# Nanobody variants against a protostome nuclear receptor domain

The target was a nuclear receptor domain-containing protein from Protostomia.

Target sequence, possibly a single domain: QLCVVCGDSSSGLHYGVLSCEACKAFFKRTVQGNIRYVCSSDGKCEITKKARRSCPACRMDKCLTMGMLREGSSL

Starting nanobody, numbered sequentially along the chain: QVQLQESGGGLVQPGGSLRLSCIASGRSIDGYSMGWFRQVPGKERTFVSGIRRGSGTTYYVNSVKGRFTISRDRAKNTVYLQMNSLKPEDTAVYYCAAIDVGRYTHYWGQGTQVTVSS

Predicted complex (target, then binder):
Amino acid sequence: QLCVVCGDSSSGLHYGVLSCEACKAFFKRTVQGNIRYVCSSDGKCEITKKARRSCPACRMDKCLTMGMLREGSSL
Amino acid sequence: QVQLQESGGGLVQPGGSLRLSCIASGRSIDGYSMGWFRQVPGKERTFVSGIRRGSGTTYYVNSVKGRFTISRDRAKNTVYLQMNSLKPEDTAVYYCAAIDVGRYTHYWGQGTQVTVSS
């Protein structure tokens, strides 16, 4: 099972989507800290296991677009 | 706040095509990343496709790559999902989502049924 955000090995469902421990932790700290990121490029950065740290703005956007929901959110 | 209404679902034979529409009102879609999700009874809603605000970068779940295309029309405040080469496995209720990145939240439409059957 692969992380839908970065393609690393998934440890299961986190925040509603198949994701790895790194993307789980990234999403958690971003939401808990109310962190805002700015992309220094064109907003089209590829998020891979090797490069996921290079653009936190694109990573967070992908987390949300792929359906990650902060705890307490529901449909 | 933003309100979403899906349409375009229906019954279609395998190999057929449908075009789903998601009309937004209350706010412009320009401020949101937009997505399509689908749900089969008894299972959780799953990601199908998304389009990032601003850049327009598109994402697809592997099972629909090459068959589905997400697009938007800013003038009509509408997002589309063109669904080609439909398979029985694509049968689901399809939901449009507007993603508010600043609030880490999703706004959902009411859904439209797609049924692919012989």
């Amino acid at each position: 099972q692969l992380c839908v955000v970065c393609g690393d090995s998934s440890s299961g469902l986190h925040y509603g989507v198949l994701s790895c421990e790194a993307c789980k932790a990234f999403f958690k700290r971003t939401v808990q800290g109310n962190i805002r990121y700015v992309c220094s490029s064109d907003g089209k950065c590829e998020i891979t296991k090797k490069a996921r740290r290079s653009c936190p703005a694109c990573r967070m956007d992908k987390c949300l677009t792929m359906g990650m929901l902060r705890e307490g959110s529901s449909l | 706040q933003v309100q979403l209404q899906e349409s375009g679902g229906g019954l279609v034979q395998p190999g057929g095509s449908l075009r789903l529409s998601c009309i937004a009102s209350g706010r412009s879609i320009d401020g949101y990343s937009m997505g399509w999700f689908r749900q089969v009874p008894g299972k959780e809603r799953t990601f199908v496709s998304g389009i990032r605000r601003g850049s327009g970068t598109t994402y697809y779940v592997n099972s629909v790559k090459g068959r589905f295309t997400i697009s938007r029309d800013r003038a009509k405040n509408t997002v589309y999902l063109q669904m080609n080469s439909l398979k029985p496995e694509d049968t689901a209720v399809y939901y449009c989502a507007a993603i508010d990145v600043g609030r880490y939240t999703h706004y959902w439409g009411q859904g439209t049924q797609v049924t692919v059957s012989s």

All structures and binding outcomes here are predictions from modeled interfaces, not measurements.

## G to R at position 50

This CDR2 edit was expected to hurt binding greatly. The glycine had only grazed target T65, and with arginine no reliable pose emerged, perhaps for lack of room. The starting design remained the current lead.

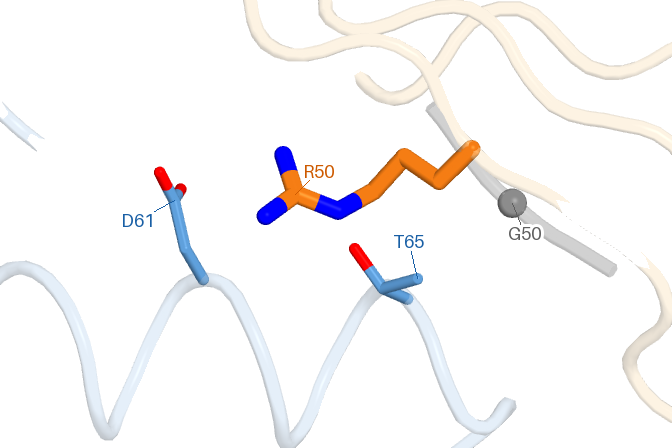
G to R at position 50 near target D61 and T65, with the old side chain gray, the new one orange and target residues blue. The close-ups each come from a single predicted structure, whose polar contacts are dashed; only those that persist from model to model count as bonds in the text.

## R to L at position 52 and Y to F at position 104

Together, these CDR2 and CDR3 edits were expected to help, and both were kept. Binder L52 rested on target T65, giving up arginine's salt bridge to D61 and hydrogen bond to the G43 backbone. Binder F104 stayed against target T30, V31, N34 and M60, exchanging contacts with I35 and L64 for R36 and R70. Less polar side chains may have suited these sites, though neither edit was tested alone.

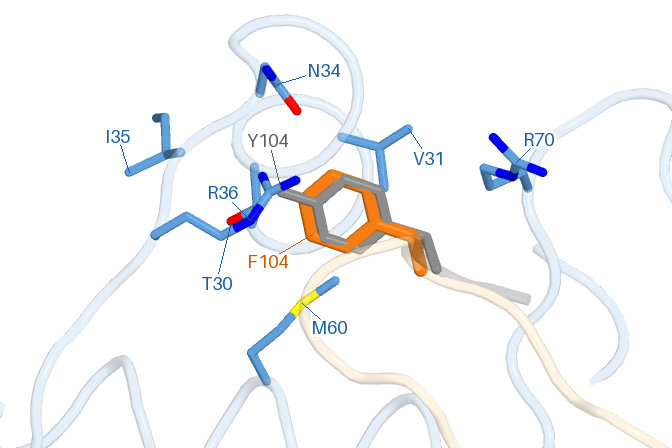
Y to F at position 104 among target T30, V31, N34, I35, R36, M60 and R70.

## S to H at position 33 and I to E at position 99

A large loss of binding was predicted, and the pair was discarded. Binder S33 in CDR1 had hydrogen-bonded to target D61, while I99 in CDR3 had lain against target L64 and T65. The variant had no dependable pose, possibly because of added bulk or a charge placed against leucine.

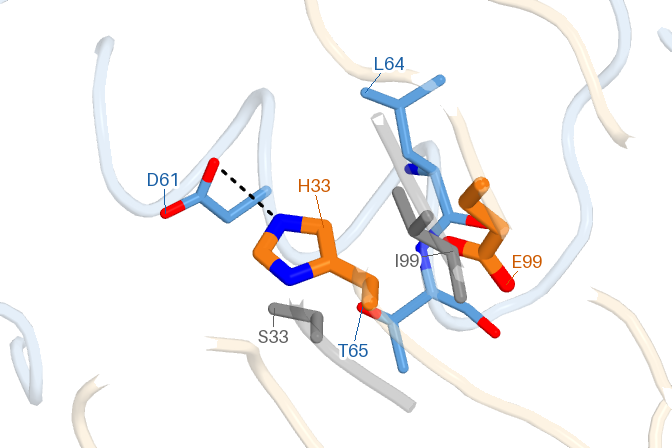
S to H at position 33 and I to E at position 99 near target D61, L64 and T65.

## R to Q at position 103

This CDR3 edit was expected to make little difference and was not kept. Arginine had only brushed target R36 and R70. The glutamine reached R70 through a backbone hydrogen bond, suggesting that the side chain mattered little.

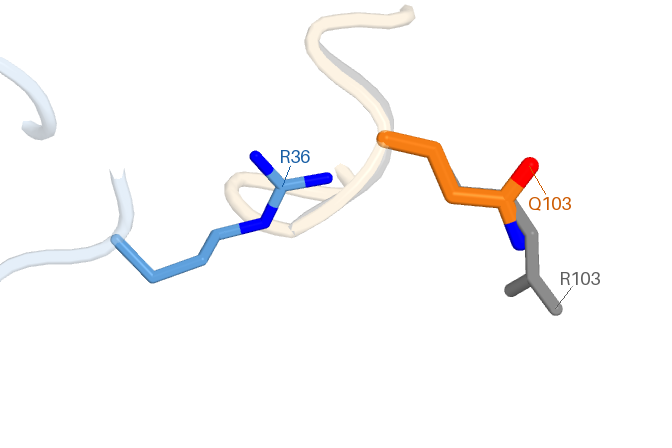
R to Q at position 103 beside target R36.

## G to D at position 102 and T to E at position 105

The two CDR3 edits were expected to help, and the variant became the current lead. Binder D102 preserved a backbone hydrogen bond to target R36, and E105 turned a glancing contact with target R70 into a salt bridge. Binder F104 regained target L64 while losing its packing against R70. Acidic groups plausibly complemented the two arginines, although their separate contributions were unknown.

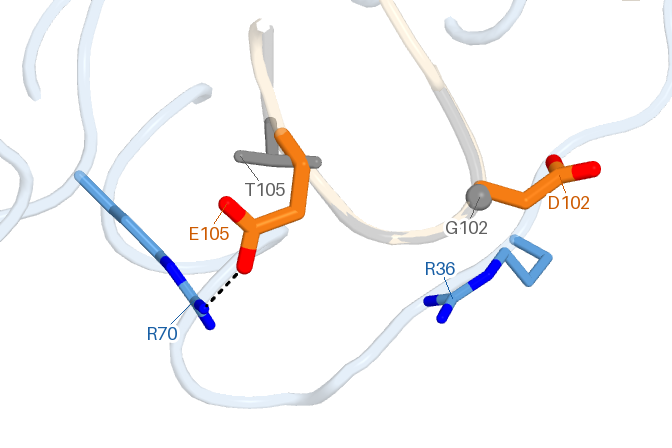
G to D at position 102 and T to E at position 105 with target R36 and R70.

## H to Y at position 106

Tyrosine at this CDR3 site was expected to hurt severely and was rejected. It retained histidine's contacts with target L64 and L69 and added a hydrogen bond to the M68 backbone. However, binder I99 lost target T65, and binder F104 lost N34 and L64. The larger ring may have unsettled its neighbors.

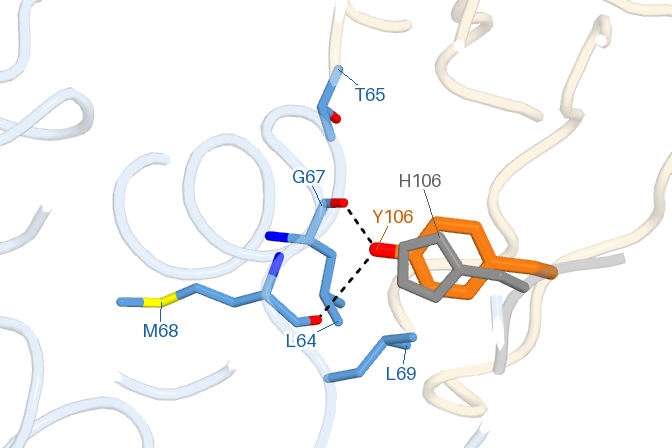
H to Y at position 106 near target L64, M68 and L69.

## L to E at position 52

This edit was expected to hurt, so leucine stayed. In the current lead it lay against target D61 and T65, whereas glutamate brought a negative charge close to D61. Repulsion probably contributed, and binder S55 also lost its hold on target G43.

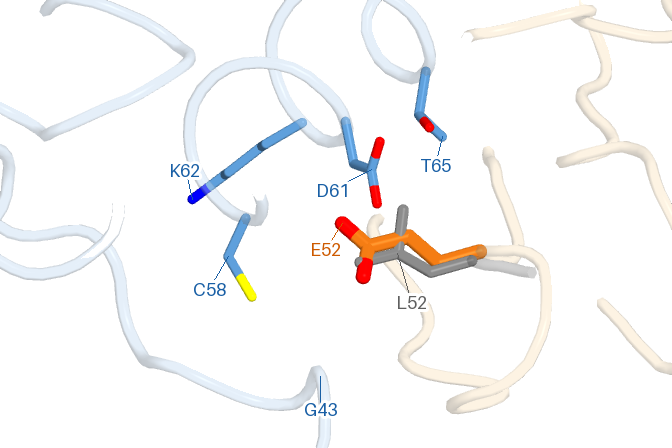
L to E at position 52 near target G43, D61 and T65.

## R to E at position 53 and Y to W at position 59

Predicted binding fell sharply with these CDR2 edits, and neither was retained. Binder R53 had formed a salt bridge with target D61, but glutamate found no stable partner. Binder W59 covered target K62 and M66 as tyrosine had. The missing bridge was a plausible cause, though tryptophan could not be cleared.

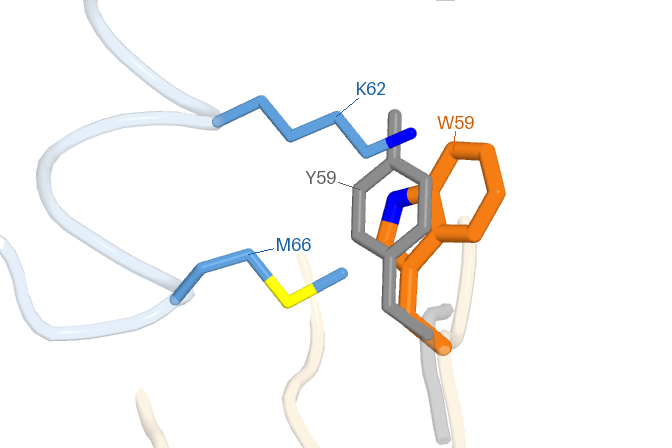
Y to W at position 59 against target K62 and M66.

## S to R at position 33 and S to N at position 55

This variant was expected to hurt considerably and was dropped. Binder R33 gained a salt bridge to target D61, but binder R53 lost its own and L52 left D61, suggesting competition for one carboxylate. In CDR2, binder N55 still touched target K44 but lacked serine's hydrogen bond to the G43 backbone.

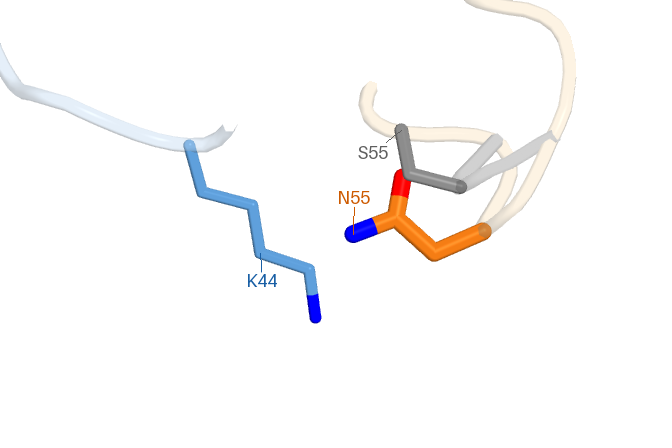
S to N at position 55 beside target K44, with the old binder laid onto the new pose.

## G to A at position 50 and V to T at position 101

The pair was expected to hurt greatly and was set aside. The edited residues kept their contacts: binder A50 skimmed target T65, and T101 in CDR3 met target D61 and L64. Yet binder S33 and L52 lost D61, and framework F47 lost T65. Either an extra methyl or a new hydroxyl may have disturbed a close fit.

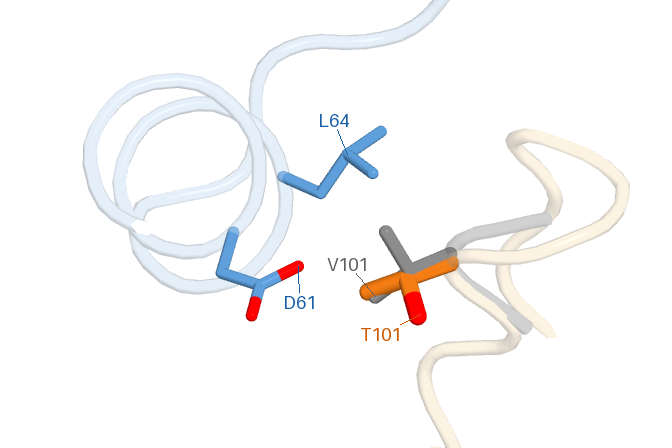
V to T at position 101 against target D61 and L64.

## R to N at position 53 and Y to W at position 59

These edits were expected to hurt, leaving the current lead in place. Binder N53 lost the bridge to target D61, while W59 again lay on target K62 and M66. The penalty was smaller than with glutamate in the same pairing, consistent with a neutral residue being less unwelcome near D61.

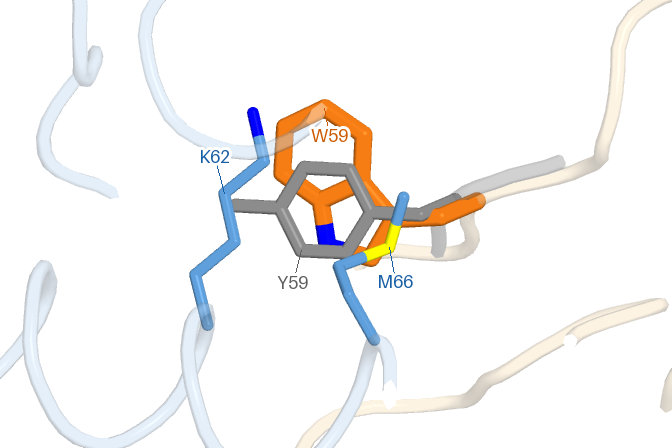
Y to W at position 59 beside target K62 and M66.

## L to R at position 52 and F to Y at position 104

Restoring both starting residues was expected to hurt, so the current lead stood. Binder R52 hydrogen-bonded to the target G43 backbone but gave up leucine's packing on D61 and T65. Binder Y104 bonded to target I35 and R36 but left N34. The added hydrogen bonds apparently did not offset the altered packing.

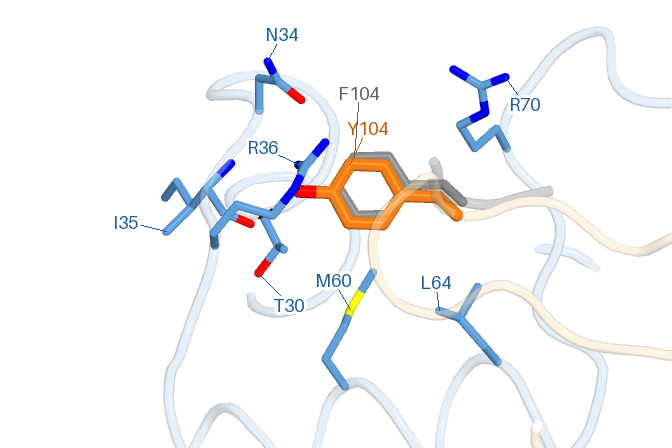
F to Y at position 104 among target T30, N34, I35, R36, M60 and L64.

## L to H at position 52 and H to Y at position 106

A steep decline was predicted, and both edits were abandoned. Binder H52 hydrogen-bonded to target D61, while binder S33 switched from D61 to T65. Binder Y106 again reached the target M68 backbone, and framework F37 and F47 lost target M66 and T65, respectively. Tyrosine alone had been very costly, so histidine's share was unclear.

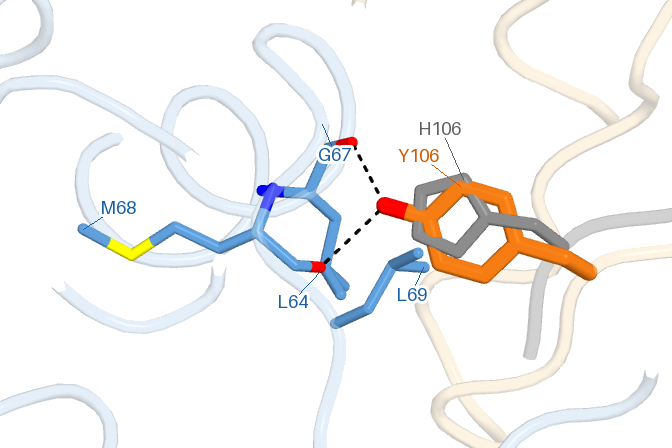
H to Y at position 106 beside target L64, G67, M68 and L69.

## E to R at position 105 and H to R at position 106

The two arginines were expected to hurt badly and were not adopted. Binder R105 lost the salt bridge to target R70 and merely grazed L75. Binder R106 traded target L64 and L69 for G67, and the distant bridge from binder R53 to target D61 also vanished. Positive charge near R70 was probably a poor match.

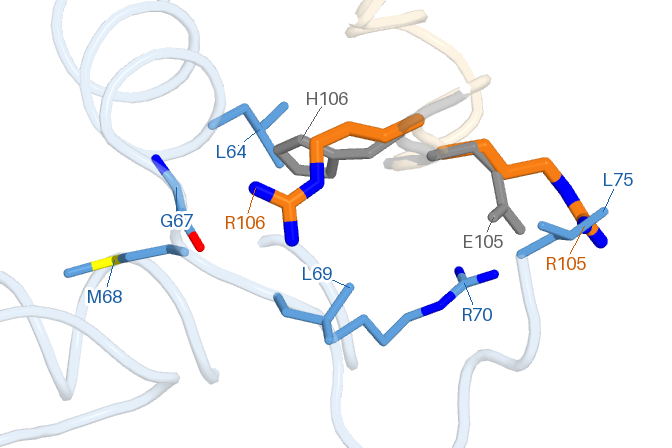
E to R at position 105 and H to R at position 106 near target L64, G67, L69, R70 and L75.

## S to G at position 55

This edit was expected to help and was carried into the current lead. Serine had hydrogen-bonded to the target G43 backbone and pressed against G43 and K44, whereas glycine barely reached that loop. The contacts did not explain the gain, though glycine may have eased the CDR2 backbone.

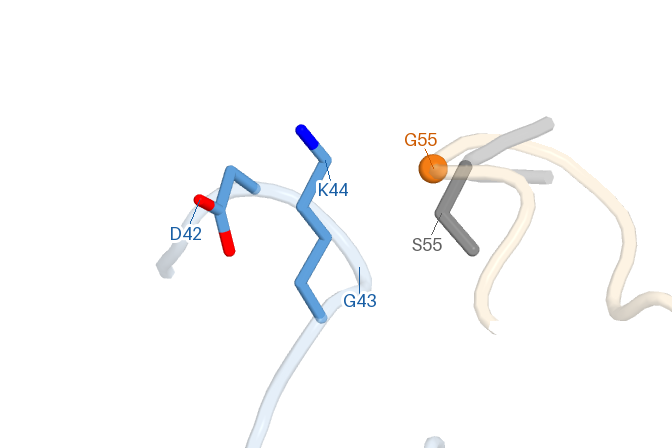
S to G at position 55 beside target D42, G43 and K44.

## L to R at position 52 and R to L at position 53

The swap was expected to hurt and was not kept. Binder R52 bridged to target D61 and bonded to the G43 backbone but left T65, while binder L53 scarcely met D61. A salt bridge survived, so the placement of the charge and the leucine seemed to matter.

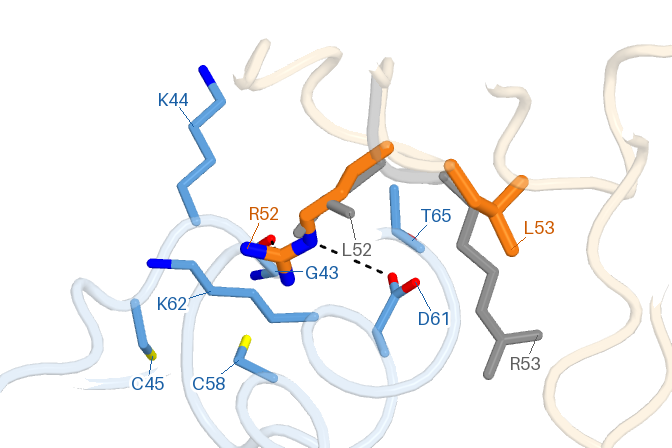
L to R at position 52 and R to L at position 53 near target G43, C58, D61 and T65.

## G to N at position 55

Asparagine was expected to hurt, and glycine remained. Binder N55 added packing and a backbone hydrogen bond with target K44. Those contacts did not account for the loss, which again suggested a preference for a minimal, flexible residue.

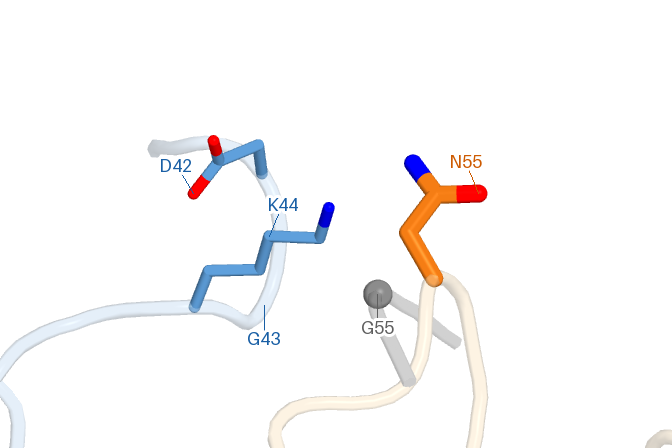
G to N at position 55 beside target D42, G43 and K44.

## Y to R at position 59

The edit was expected to hurt, so tyrosine was retained. Its ring had spanned target K62 and M66. Arginine lost M66 and set a positive charge beside K62, probably adding repulsion to poorer packing.

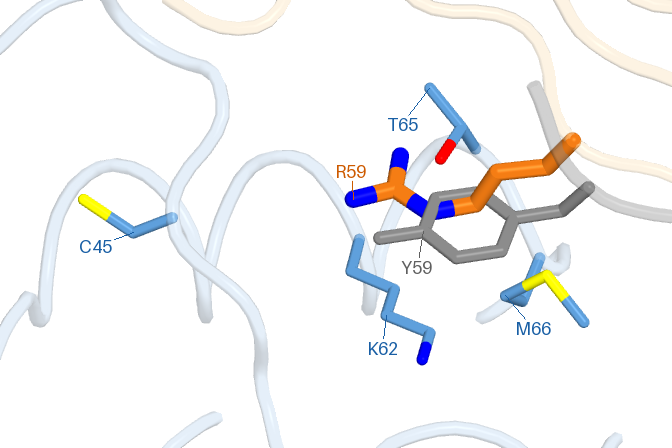
Y to R at position 59 near target K62, T65 and M66.

## What the target wants from a binder

The best design carried R to L at position 52, S to G at position 55, G to D at position 102, Y to F at position 104 and T to E at position 105. It was expected to bind far better than the start, with a confidently modeled interface.

Final sequence: QVQLQESGGGLVQPGGSLRLSCIASGRSIDGYSMGWFRQVPGKERTFVSGILRGGGTTYYVNSVKGRFTISRDRAKNTVYLQMNSLKPEDTAVYYCAAIDVDRFEHYWGQGTQVTVSS

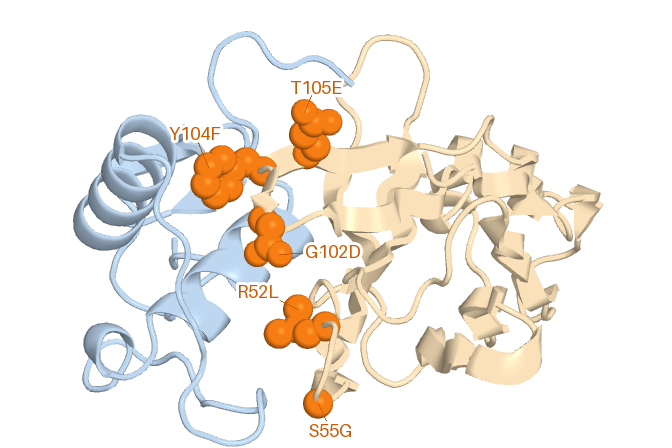
The final complex, with the target pale blue, the binder pale orange and side chains that differ from the start as orange spheres.

The predictions favor close, largely nonpolar packing along the target helix from M60 to M66, supplied by binder F47, L52, Y59, I99 and V101. Binder F104 fits among target T30, V31, N34, M60 and L64, and the compact H106 meets target L64 and L69. Framework F37, R45 and W108 add contacts with target M66, G67 and L75, though they were never varied.

Around that core, the predictions favor binder S33 and R53 at target D61, acidic residues at binder positions 102 and 105 facing target R36 and R70, and glycine at binder position 55. They disfavor like charges near target D61, K62 or R70 and larger side chains at binder positions 50 and 106. A new hydrogen bond or salt bridge was no guarantee of better predicted binding, especially when neighboring contacts were lost.